Scientist: The target is subunit F of the V/A-type H+/Na+-transporting ATPase from Bacillota.

Target sequence: MAHKIGVIGDKYSVMPFKLFGFDVRYGMSARQIRDSIEQMADNDYGVIFITEQASEQVTETIDRYKSKMKPAIILIPSHDGTKGIGKKAVQENVEKAIGQNIL

Starting nanobody, numbered sequentially rather than by an antibody scheme: DVQLVESGGGLVQAGGSLRLSCAASGFTIRDSSTYWGRQAPGKGREWVSDISPRRGITYYASSVKGRFTISRDNAKNTLYLQMNNLKPEDTALYYCVKDVLRDGEWLPDVWGQGTQVTVSS

Structure prediction before any mutation:
């Protein structure tokens, strides 16, 4: 049975991952991001992908999980319109990480 | 059926202490995202403190850290806020909130009526 997978970040960057059956979280305040990470950790998620922008608000929370086997917290680039990195690039990076690291 | 009822507010002199209670019914407080907020007269709402579901990790706004302590009694299904060394700027309506996760967002689901705390100088 596949482990549950979470994706945290701004709505534009992470909403498409719902199509892959991933549990997405859009709140961008520090409290909302922290609550998402903690809720997922308490519900046996194997992997949490989080955009770099969102992660910057919760570095202490992310550090708490670095020594733990689950969840694995993996930073991904957020959508950045100034650099031309689109949703497709974010999706491809997540899909590649899933194929190499989770099953 | 889901309710939050705050109590324990009152008038207290600066430097004093109060203990607020938030009694929950219709859901299990240990398994829920709940927090204390406050609203001072003429100001916006301010998050004050929360305690994580199950693991009980506590978090505080910088303005209250070291003076306020959040705790949870799972047997009584009640959230507490111990407020020490109170200051006039702590004067506010204190309320607890239960969040719900809906379509990827944490949103306020249920609000308590609040309990007034007034700190005189």
């Amino acid at each position: 049975m596949a482990h549950k997978i979470g994706v945290i970040g701004d709505k534009y960057s992470v909403m498409p991952f719902k199509l892959f059956g991933f549990d997405v979280r859009y709140g961008m305040s520090a409290r909302q991001i922290r609550d998402s990470i903690e809720q997922m950790a308490d519900n046996d998620y194997g992997v949490i992908f989080i955009t770099e922008q969102a992660s910057e608000q919760v570095t202490e929370t992310i550090d708490r999980y670095k020594s733990k086997m689950k969840p694995a917290i993996i930073l991904i680039p957020s959508h950045d319109g100034t650099k031309g990195i689109g949703k497709k690039a974010v999706q491809e990076n997540v899909e590649k990480a899933i194929g190499q690291n989770i099953l | 059926d889901v309710q939050l009822v705050e109590s324990g507010g009152g008038l207290v002199q600066a430097g004093g202490s109060l203990r607020l209670s938030c009694a929950a019914s219709g859901f299990t407080i240990r398994d829920s995202s709940t927090y204390w907020g406050r609203q001072a007269p003429g100001k916006g709402r301010e998050w004050v403190s929360d305690i994580s579901p199950r693991r009980g990790i506590t978090y505080y706004a910088s303005s209250v850290k070291g003076r306020f302590t959040i705790s949870r009694d799972n047997a009584k299904n009640t959230l507490y806020l111990q407020m020490n060394n109170l200051k006039p700027e702590d004067t506010a309506l204190y309320y607890c909130v239960k969040d719900v996760l809906r379509d990827g967002e944490w949103l306020p689901d249920v609000w308590g009526q609040g309990t007034q705390v007034t700190v005189s100088s």

Colleague: All structures and outcomes here are computed predictions, with no binding measurements behind them.

Scientist: What does Gly104→Trp do in the binder's CDR3 loop?

Colleague: The glycine makes a backbone-to-backbone hydrogen bond with target Tyr26. With tryptophan, the design is predicted to bind far worse, and it cannot be placed reliably on the target. Such a large ring probably does not fit where the backbones meet.

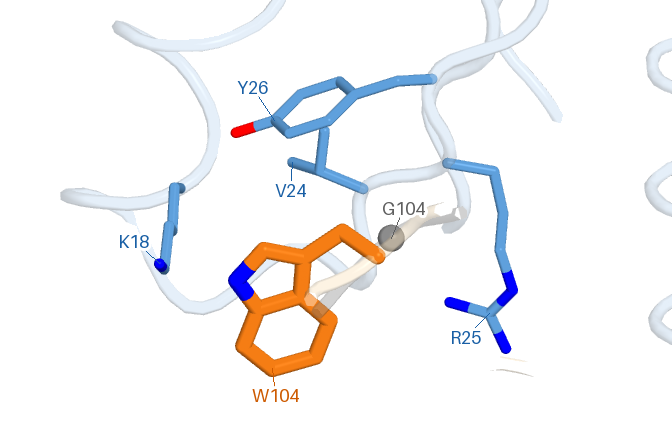
Gly104→Trp, with the old residue in gray, the new in orange, and target Lys18, Val24, Arg25 and Tyr26 in blue. In every panel, a dashed line is a polar contact in that particular model; the discussion ignores those that don't recur across predictions.

Scientist: And Trp106→Ser, in the same loop?

Colleague: The tryptophan lies along a target helix, against Gln32, Asp35 and Gln39, with hydrogen bonds to Gln32 and Ser36. The change is expected to hurt badly, leaving the binding position uncertain. Serine is presumably too small to cover that surface.

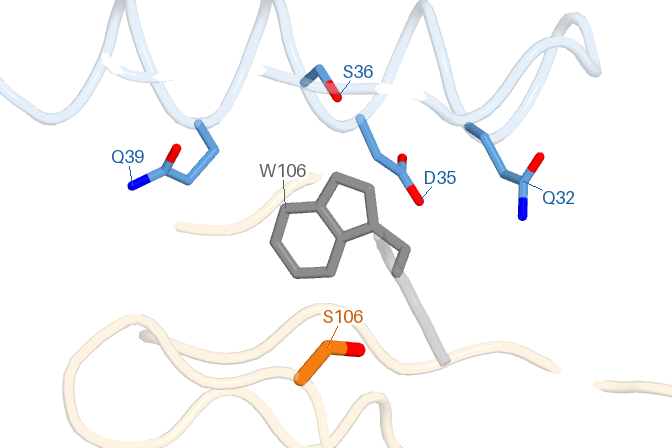
Trp106→Ser laid onto the earlier pose, with target Gln32, Asp35, Ser36 and Gln39.

Scientist: What about Pro53→Gly in CDR2 together with Asp103→Gly in CDR3?

Colleague: The proline only grazes target Asp42, while the aspartate forms a salt bridge with target Lys18. Predicted binding is about the same, so the starting design remains the current lead. The bridge goes, and binder Arg54 gains a backbone hydrogen bond to Asp42. Either the bridge matters little or the effects offset each other.

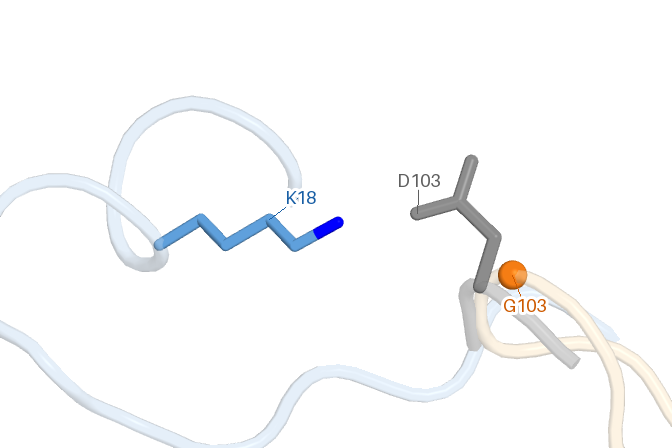
Asp103→Gly, with target Lys18.

Scientist: Suppose CDR2 takes Ile57→Asp and Tyr59→Glu.

Colleague: The isoleucine rests on target Arg64; the tyrosine lies against target Arg34 and hydrogen-bonds to Glu38 and Arg64. The modelled interface deteriorates. Asp57 forms a salt bridge with Arg64 but sits near Glu38, and Glu59 approaches target Glu60. Repulsion and lost packing may both contribute, though this trial cannot separate the changes.

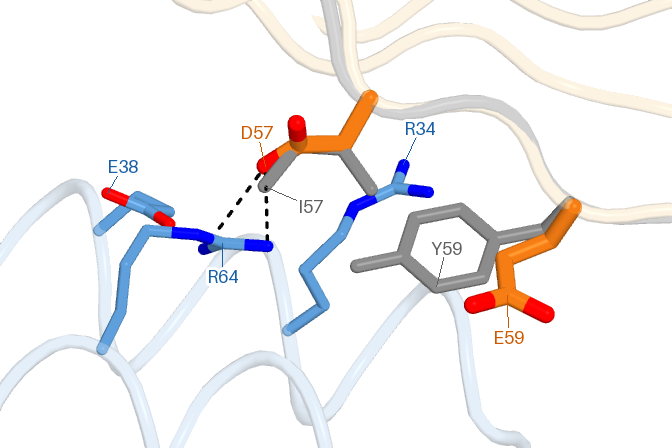
Ile57→Asp and Tyr59→Glu, with the old binder laid onto the new pose beside target Arg34, Glu38 and Arg64.

Scientist: How does Arg54→Lys fare in that loop?

Colleague: The arginine makes only glancing contact with target Asp42. The swap is computed to be roughly neutral and is not kept. Lysine settles against Asp42, probably offering much the same positive charge.

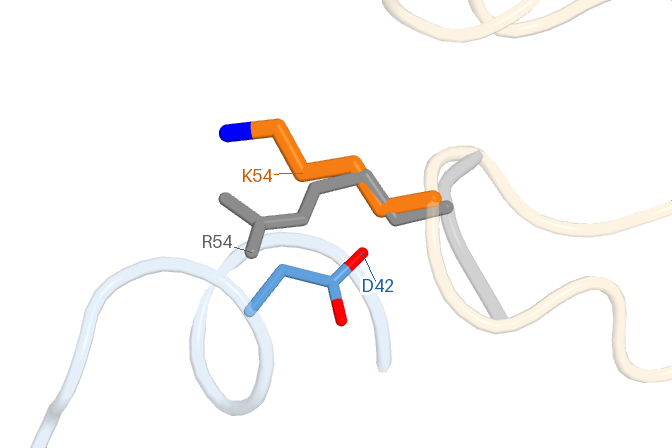
Arg54→Lys beside target Asp42.

Scientist: What happens with Asp99→Ile in CDR3?

Colleague: The aspartate forms a salt bridge with target Arg31 but also lies close to target Asp35. This change is expected to help, and the variant becomes the current lead. Isoleucine just brushes both residues. Elsewhere, binder Trp106 gains packing against target Ser36, and binder Ser33 loses its hydrogen bond to Asp35. Relieving repulsion between the acids may be worth more than the lost bonds.

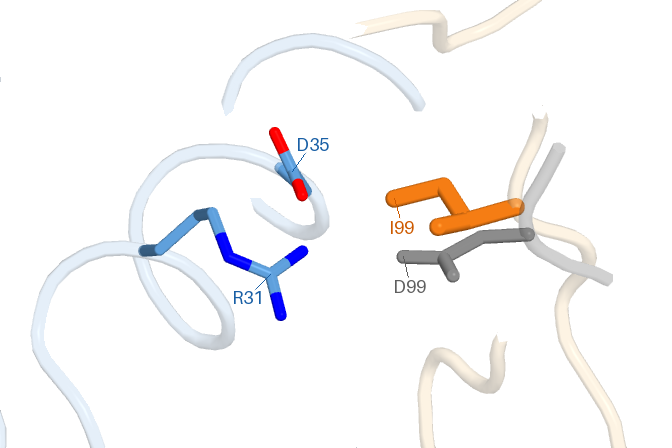
Asp99→Ile, with target Arg31 and Asp35.

Scientist: And Asp50→Gln in CDR2?

Colleague: In the current lead, this aspartate also sits near target Asp35. The variant is expected to be a much weaker binder. Yet glutamine hydrogen-bonds to Asp35, and binder Arg55 gains contact with target Asp42, so the contacts do not explain the result.

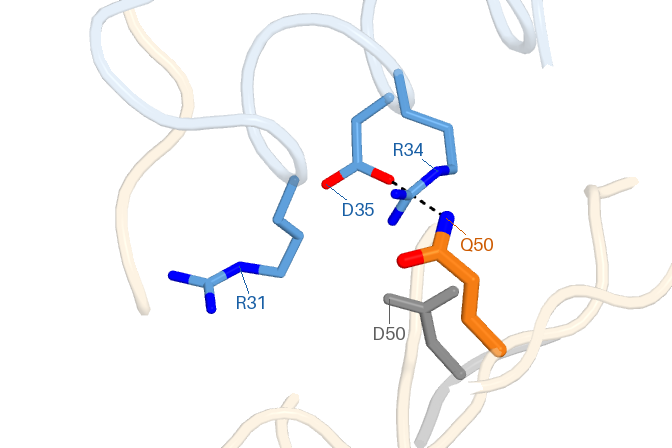
Asp50→Gln, with target Arg31, Arg34 and Asp35.

Scientist: What if Ser52→Asn accompanies Tyr59→Glu in CDR2?

Colleague: The serine sits against target Glu38, and the tyrosine still engages target Arg34, Glu38 and Arg64. The pair is computed to be unfavorable. Asn52 hydrogen-bonds to target Asp42, while Glu59 stays against Arg34 and bridges to Arg64, but loses the bond to Glu38. Both trials containing Glu59 suggest that tyrosine suits this mixed-charge patch better, though neither isolates it.

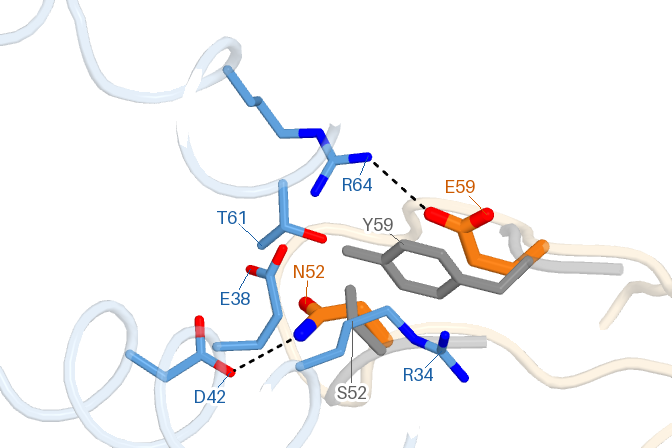
Ser52→Asn and Tyr59→Glu, with target Arg34, Glu38, Asp42, Thr61 and Arg64.

Scientist: What does Gly104→Asp do in CDR3?

Colleague: The glycine offers its backbone bond to target Tyr26. With aspartate, the design is predicted to bind better and becomes the current lead, retaining Ile99. The backbone bond survives, and the side chain adds a salt bridge to target Lys18 and packing against Val24 and Tyr26. Binder Glu105 now touches target Gly27 and hydrogen-bonds to Gln32, although Trp106 loses its packing there. A compact acid apparently fits where tryptophan does not, and complements the lysine.

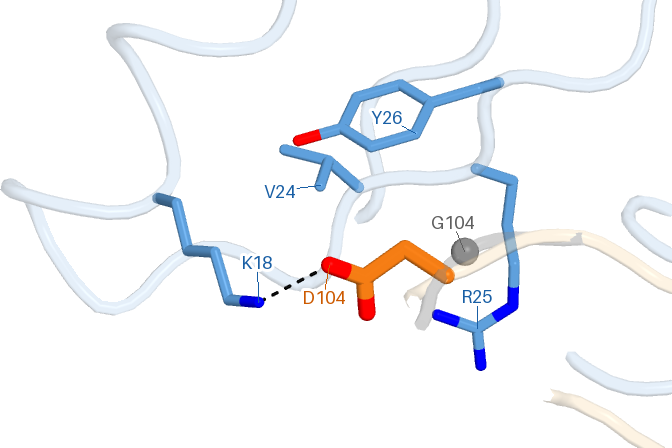
Gly104→Asp, with target Lys18, Val24, Arg25 and Tyr26.

Scientist: How does Asp50→Gln behave in this background?

Colleague: Here the aspartate has a salt bridge to target Arg34, while still near Asp35. The modelled interface deteriorates sharply, and no dependable arrangement emerges. Losing the bridge could contribute, but the earlier lead suffers without having that bridge to lose, so the explanation is incomplete.

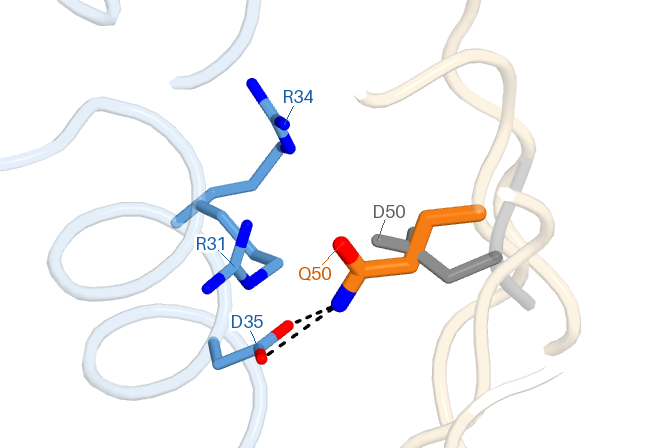
Asp50→Gln beside target Arg31, Arg34 and Asp35.

Scientist: What about Tyr35→Lys in CDR1 with Ile57→Leu in CDR2?

Colleague: The tyrosine leans on target Arg31, and the isoleucine on target Arg64. The modelled interface improves, and both changes enter the current lead. Binder Lys35 forms a salt bridge with target Asp35, despite lying near Arg34, and Leu57 stays against Arg64. Binder Trp47, Ser52 and Ile99 lose some packing. The new charge pair is a plausible reason, but neither change can be credited alone.

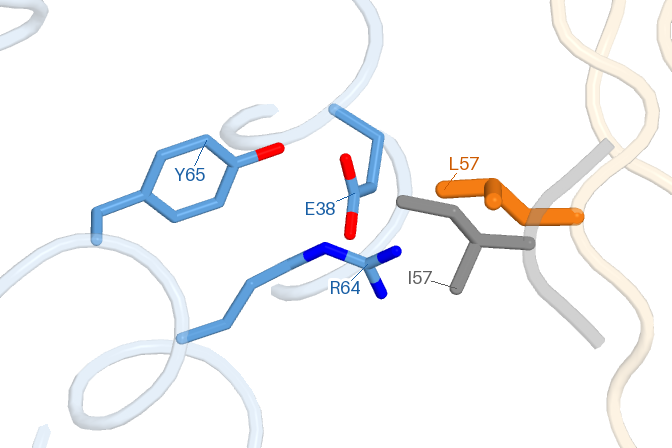
Ile57→Leu, with target Glu38, Arg64 and Tyr65.

Scientist: Suppose Leu57→Asp is combined with Asp104→Gly.

Colleague: The leucine contacts target Arg64, and the aspartate engages target Lys18, Val24 and Tyr26. Together the changes are expected to hurt. Asp57 lies near target Glu38, and Gly104 keeps only the backbone bond. Binder Arg55 loses a salt bridge to Glu38, and Glu105 loses its contacts. Both sites probably contribute, through repulsion at one and a missing side chain at the other.

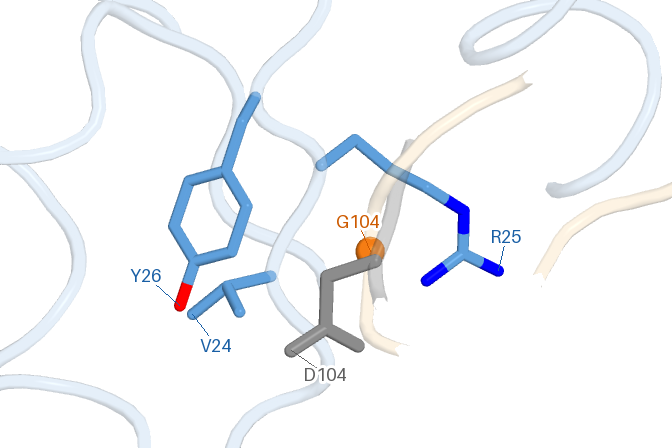
Asp104→Gly, with the old binder laid onto the new pose beside target Val24, Arg25 and Tyr26.

Scientist: And Leu57→Ser with Asp104→Gly?

Colleague: The same contacts are at stake, around target Arg64 and Lys18. This variant is predicted to bind far worse than the current lead. Ser57 hardly reaches target Glu38 or Arg64, Gly104 retains just its backbone bond, and binder Glu105 again disengages. Since this trial and the previous one share Gly104, the larger drop points to serine, perhaps because it offers Arg64 neither bulk nor opposite charge.

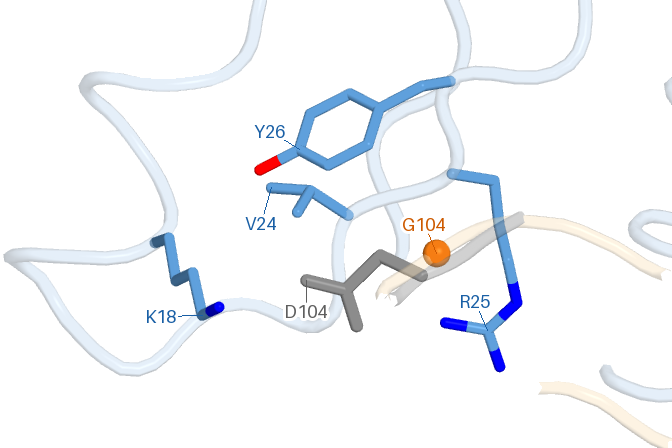
Asp104→Gly, with target Lys18, Val24, Arg25 and Tyr26.

Scientist: What does Asp104→Ser do alone?

Colleague: The aspartate pairs with target Lys18 and nestles against Val24 and Tyr26. The serine variant is expected to be a weaker binder. It keeps the packing and backbone bond, and hydrogen-bonds to Lys18 and the Val24 backbone. However, binder Glu105 loses its contacts, and Trp106 its backbone bond to target Gln32. Neutral hydrogen bonds seem an incomplete substitute for the charge pair.

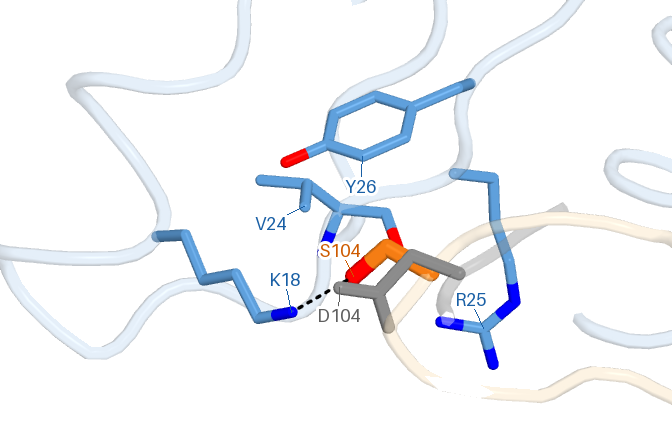
Asp104→Ser, with target Lys18, Val24, Arg25 and Tyr26.

Scientist: How about Ser33→Val in CDR1?

Colleague: In the current lead, the serine only skims target Asp35. Predicted binding is essentially unchanged, and serine stays. Valine makes similarly faint contact, suggesting that this position now contributes little.

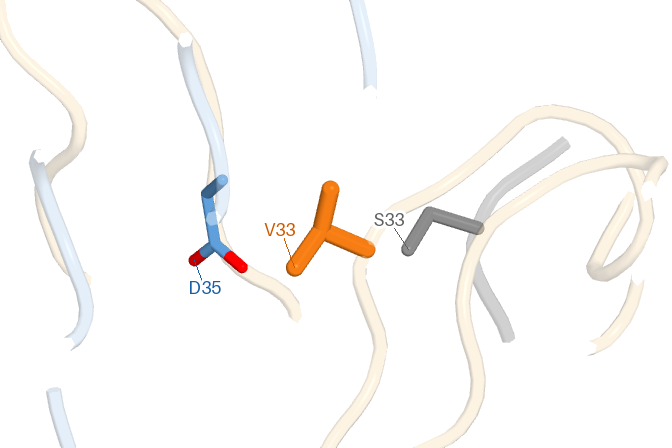
Ser33→Val beside target Asp35.

Scientist: What follows from Leu101→Pro and Asp104→Asn in CDR3?

Colleague: The leucine lies against Arg25 on a target strand, near the aspartate's partners Lys18, Val24 and Tyr26. The combination is computed to be strongly unfavorable, with no trustworthy placement of the binder. Proline may distort the loop, and asparagine removes the charge facing Lys18, but their shares are unknown.

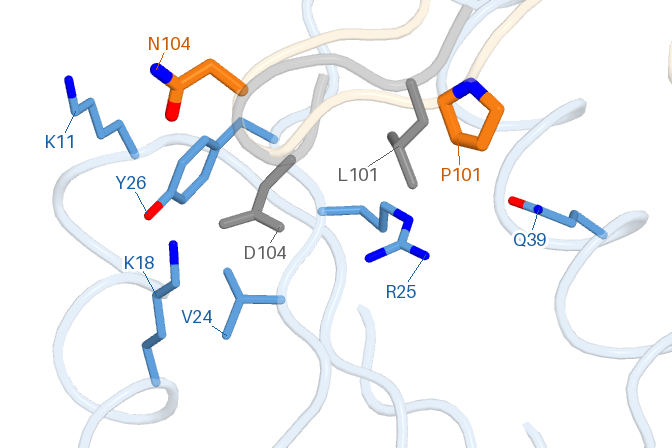
Leu101→Pro and Asp104→Asn, with target Lys11, Lys18, Val24, Arg25, Tyr26 and Gln39.

Scientist: And Pro53→Leu in CDR2?

Colleague: The proline scarcely meets target Asp42. Leucine is expected to hurt. Binder Leu53 and Arg54 both gain hydrogen bonds to Asp42, but Arg55 loses its salt bridge to target Glu38 and its hydrogen bond to Tyr65. The larger side chain may shift the loop, trading away more useful contacts.

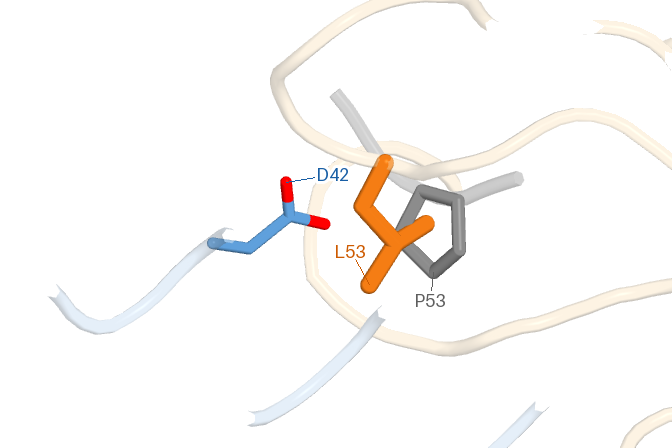
Pro53→Leu beside target Asp42.

Scientist: Which design comes out best overall?

Colleague: The one carrying Tyr35→Lys, Ile57→Leu, Asp99→Ile and Gly104→Asp. It is predicted to bind far better than the start, with a confidently modelled interface.

Its sequence: DVQLVESGGGLVQAGGSLRLSCAASGFTIRDSSTKWGRQAPGKGREWVSDISPRRGLTYYASSVKGRFTISRDNAKNTLYLQMNNLKPEDTALYYCVKIVLRDDEWLPDVWGQGTQVTVSS

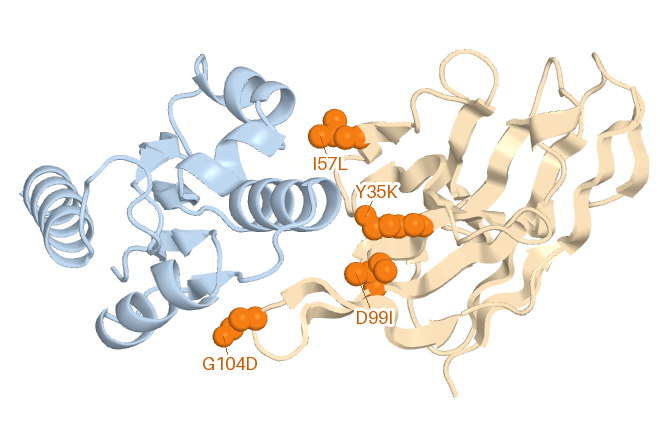
The whole final complex, with the target in pale blue, the binder in pale orange, and side chains that differ from the start as orange spheres.

Scientist: So what does this target want from a binder?

Colleague: In CDR3, the predictions favor a large aromatic at 106, covering the target helix from Gln32 to Gln39, and a compact acid at 104, pairing with target Lys18 while keeping the backbone bond to Tyr26. Near target Asp35, they prefer isoleucine to aspartate at binder position 99, yet aspartate to glutamine at 50, so removing a like charge is no general rule.

They also favor binder Lys35 and Leu57 as a pair, presenting a positive charge to target Asp35 and a nonpolar surface to Arg64. Binder Arg55, Tyr59 and Leu101 add charge pairing, hydrogen bonding and packing, though none is changed alone.

The predictions argue against great bulk or loss of charge at 104, a small residue at 106, glutamine at 50 and leucine at 53. Less directly, the combined changes caution against serine or aspartate at 57, glutamate at 59 and proline at 101.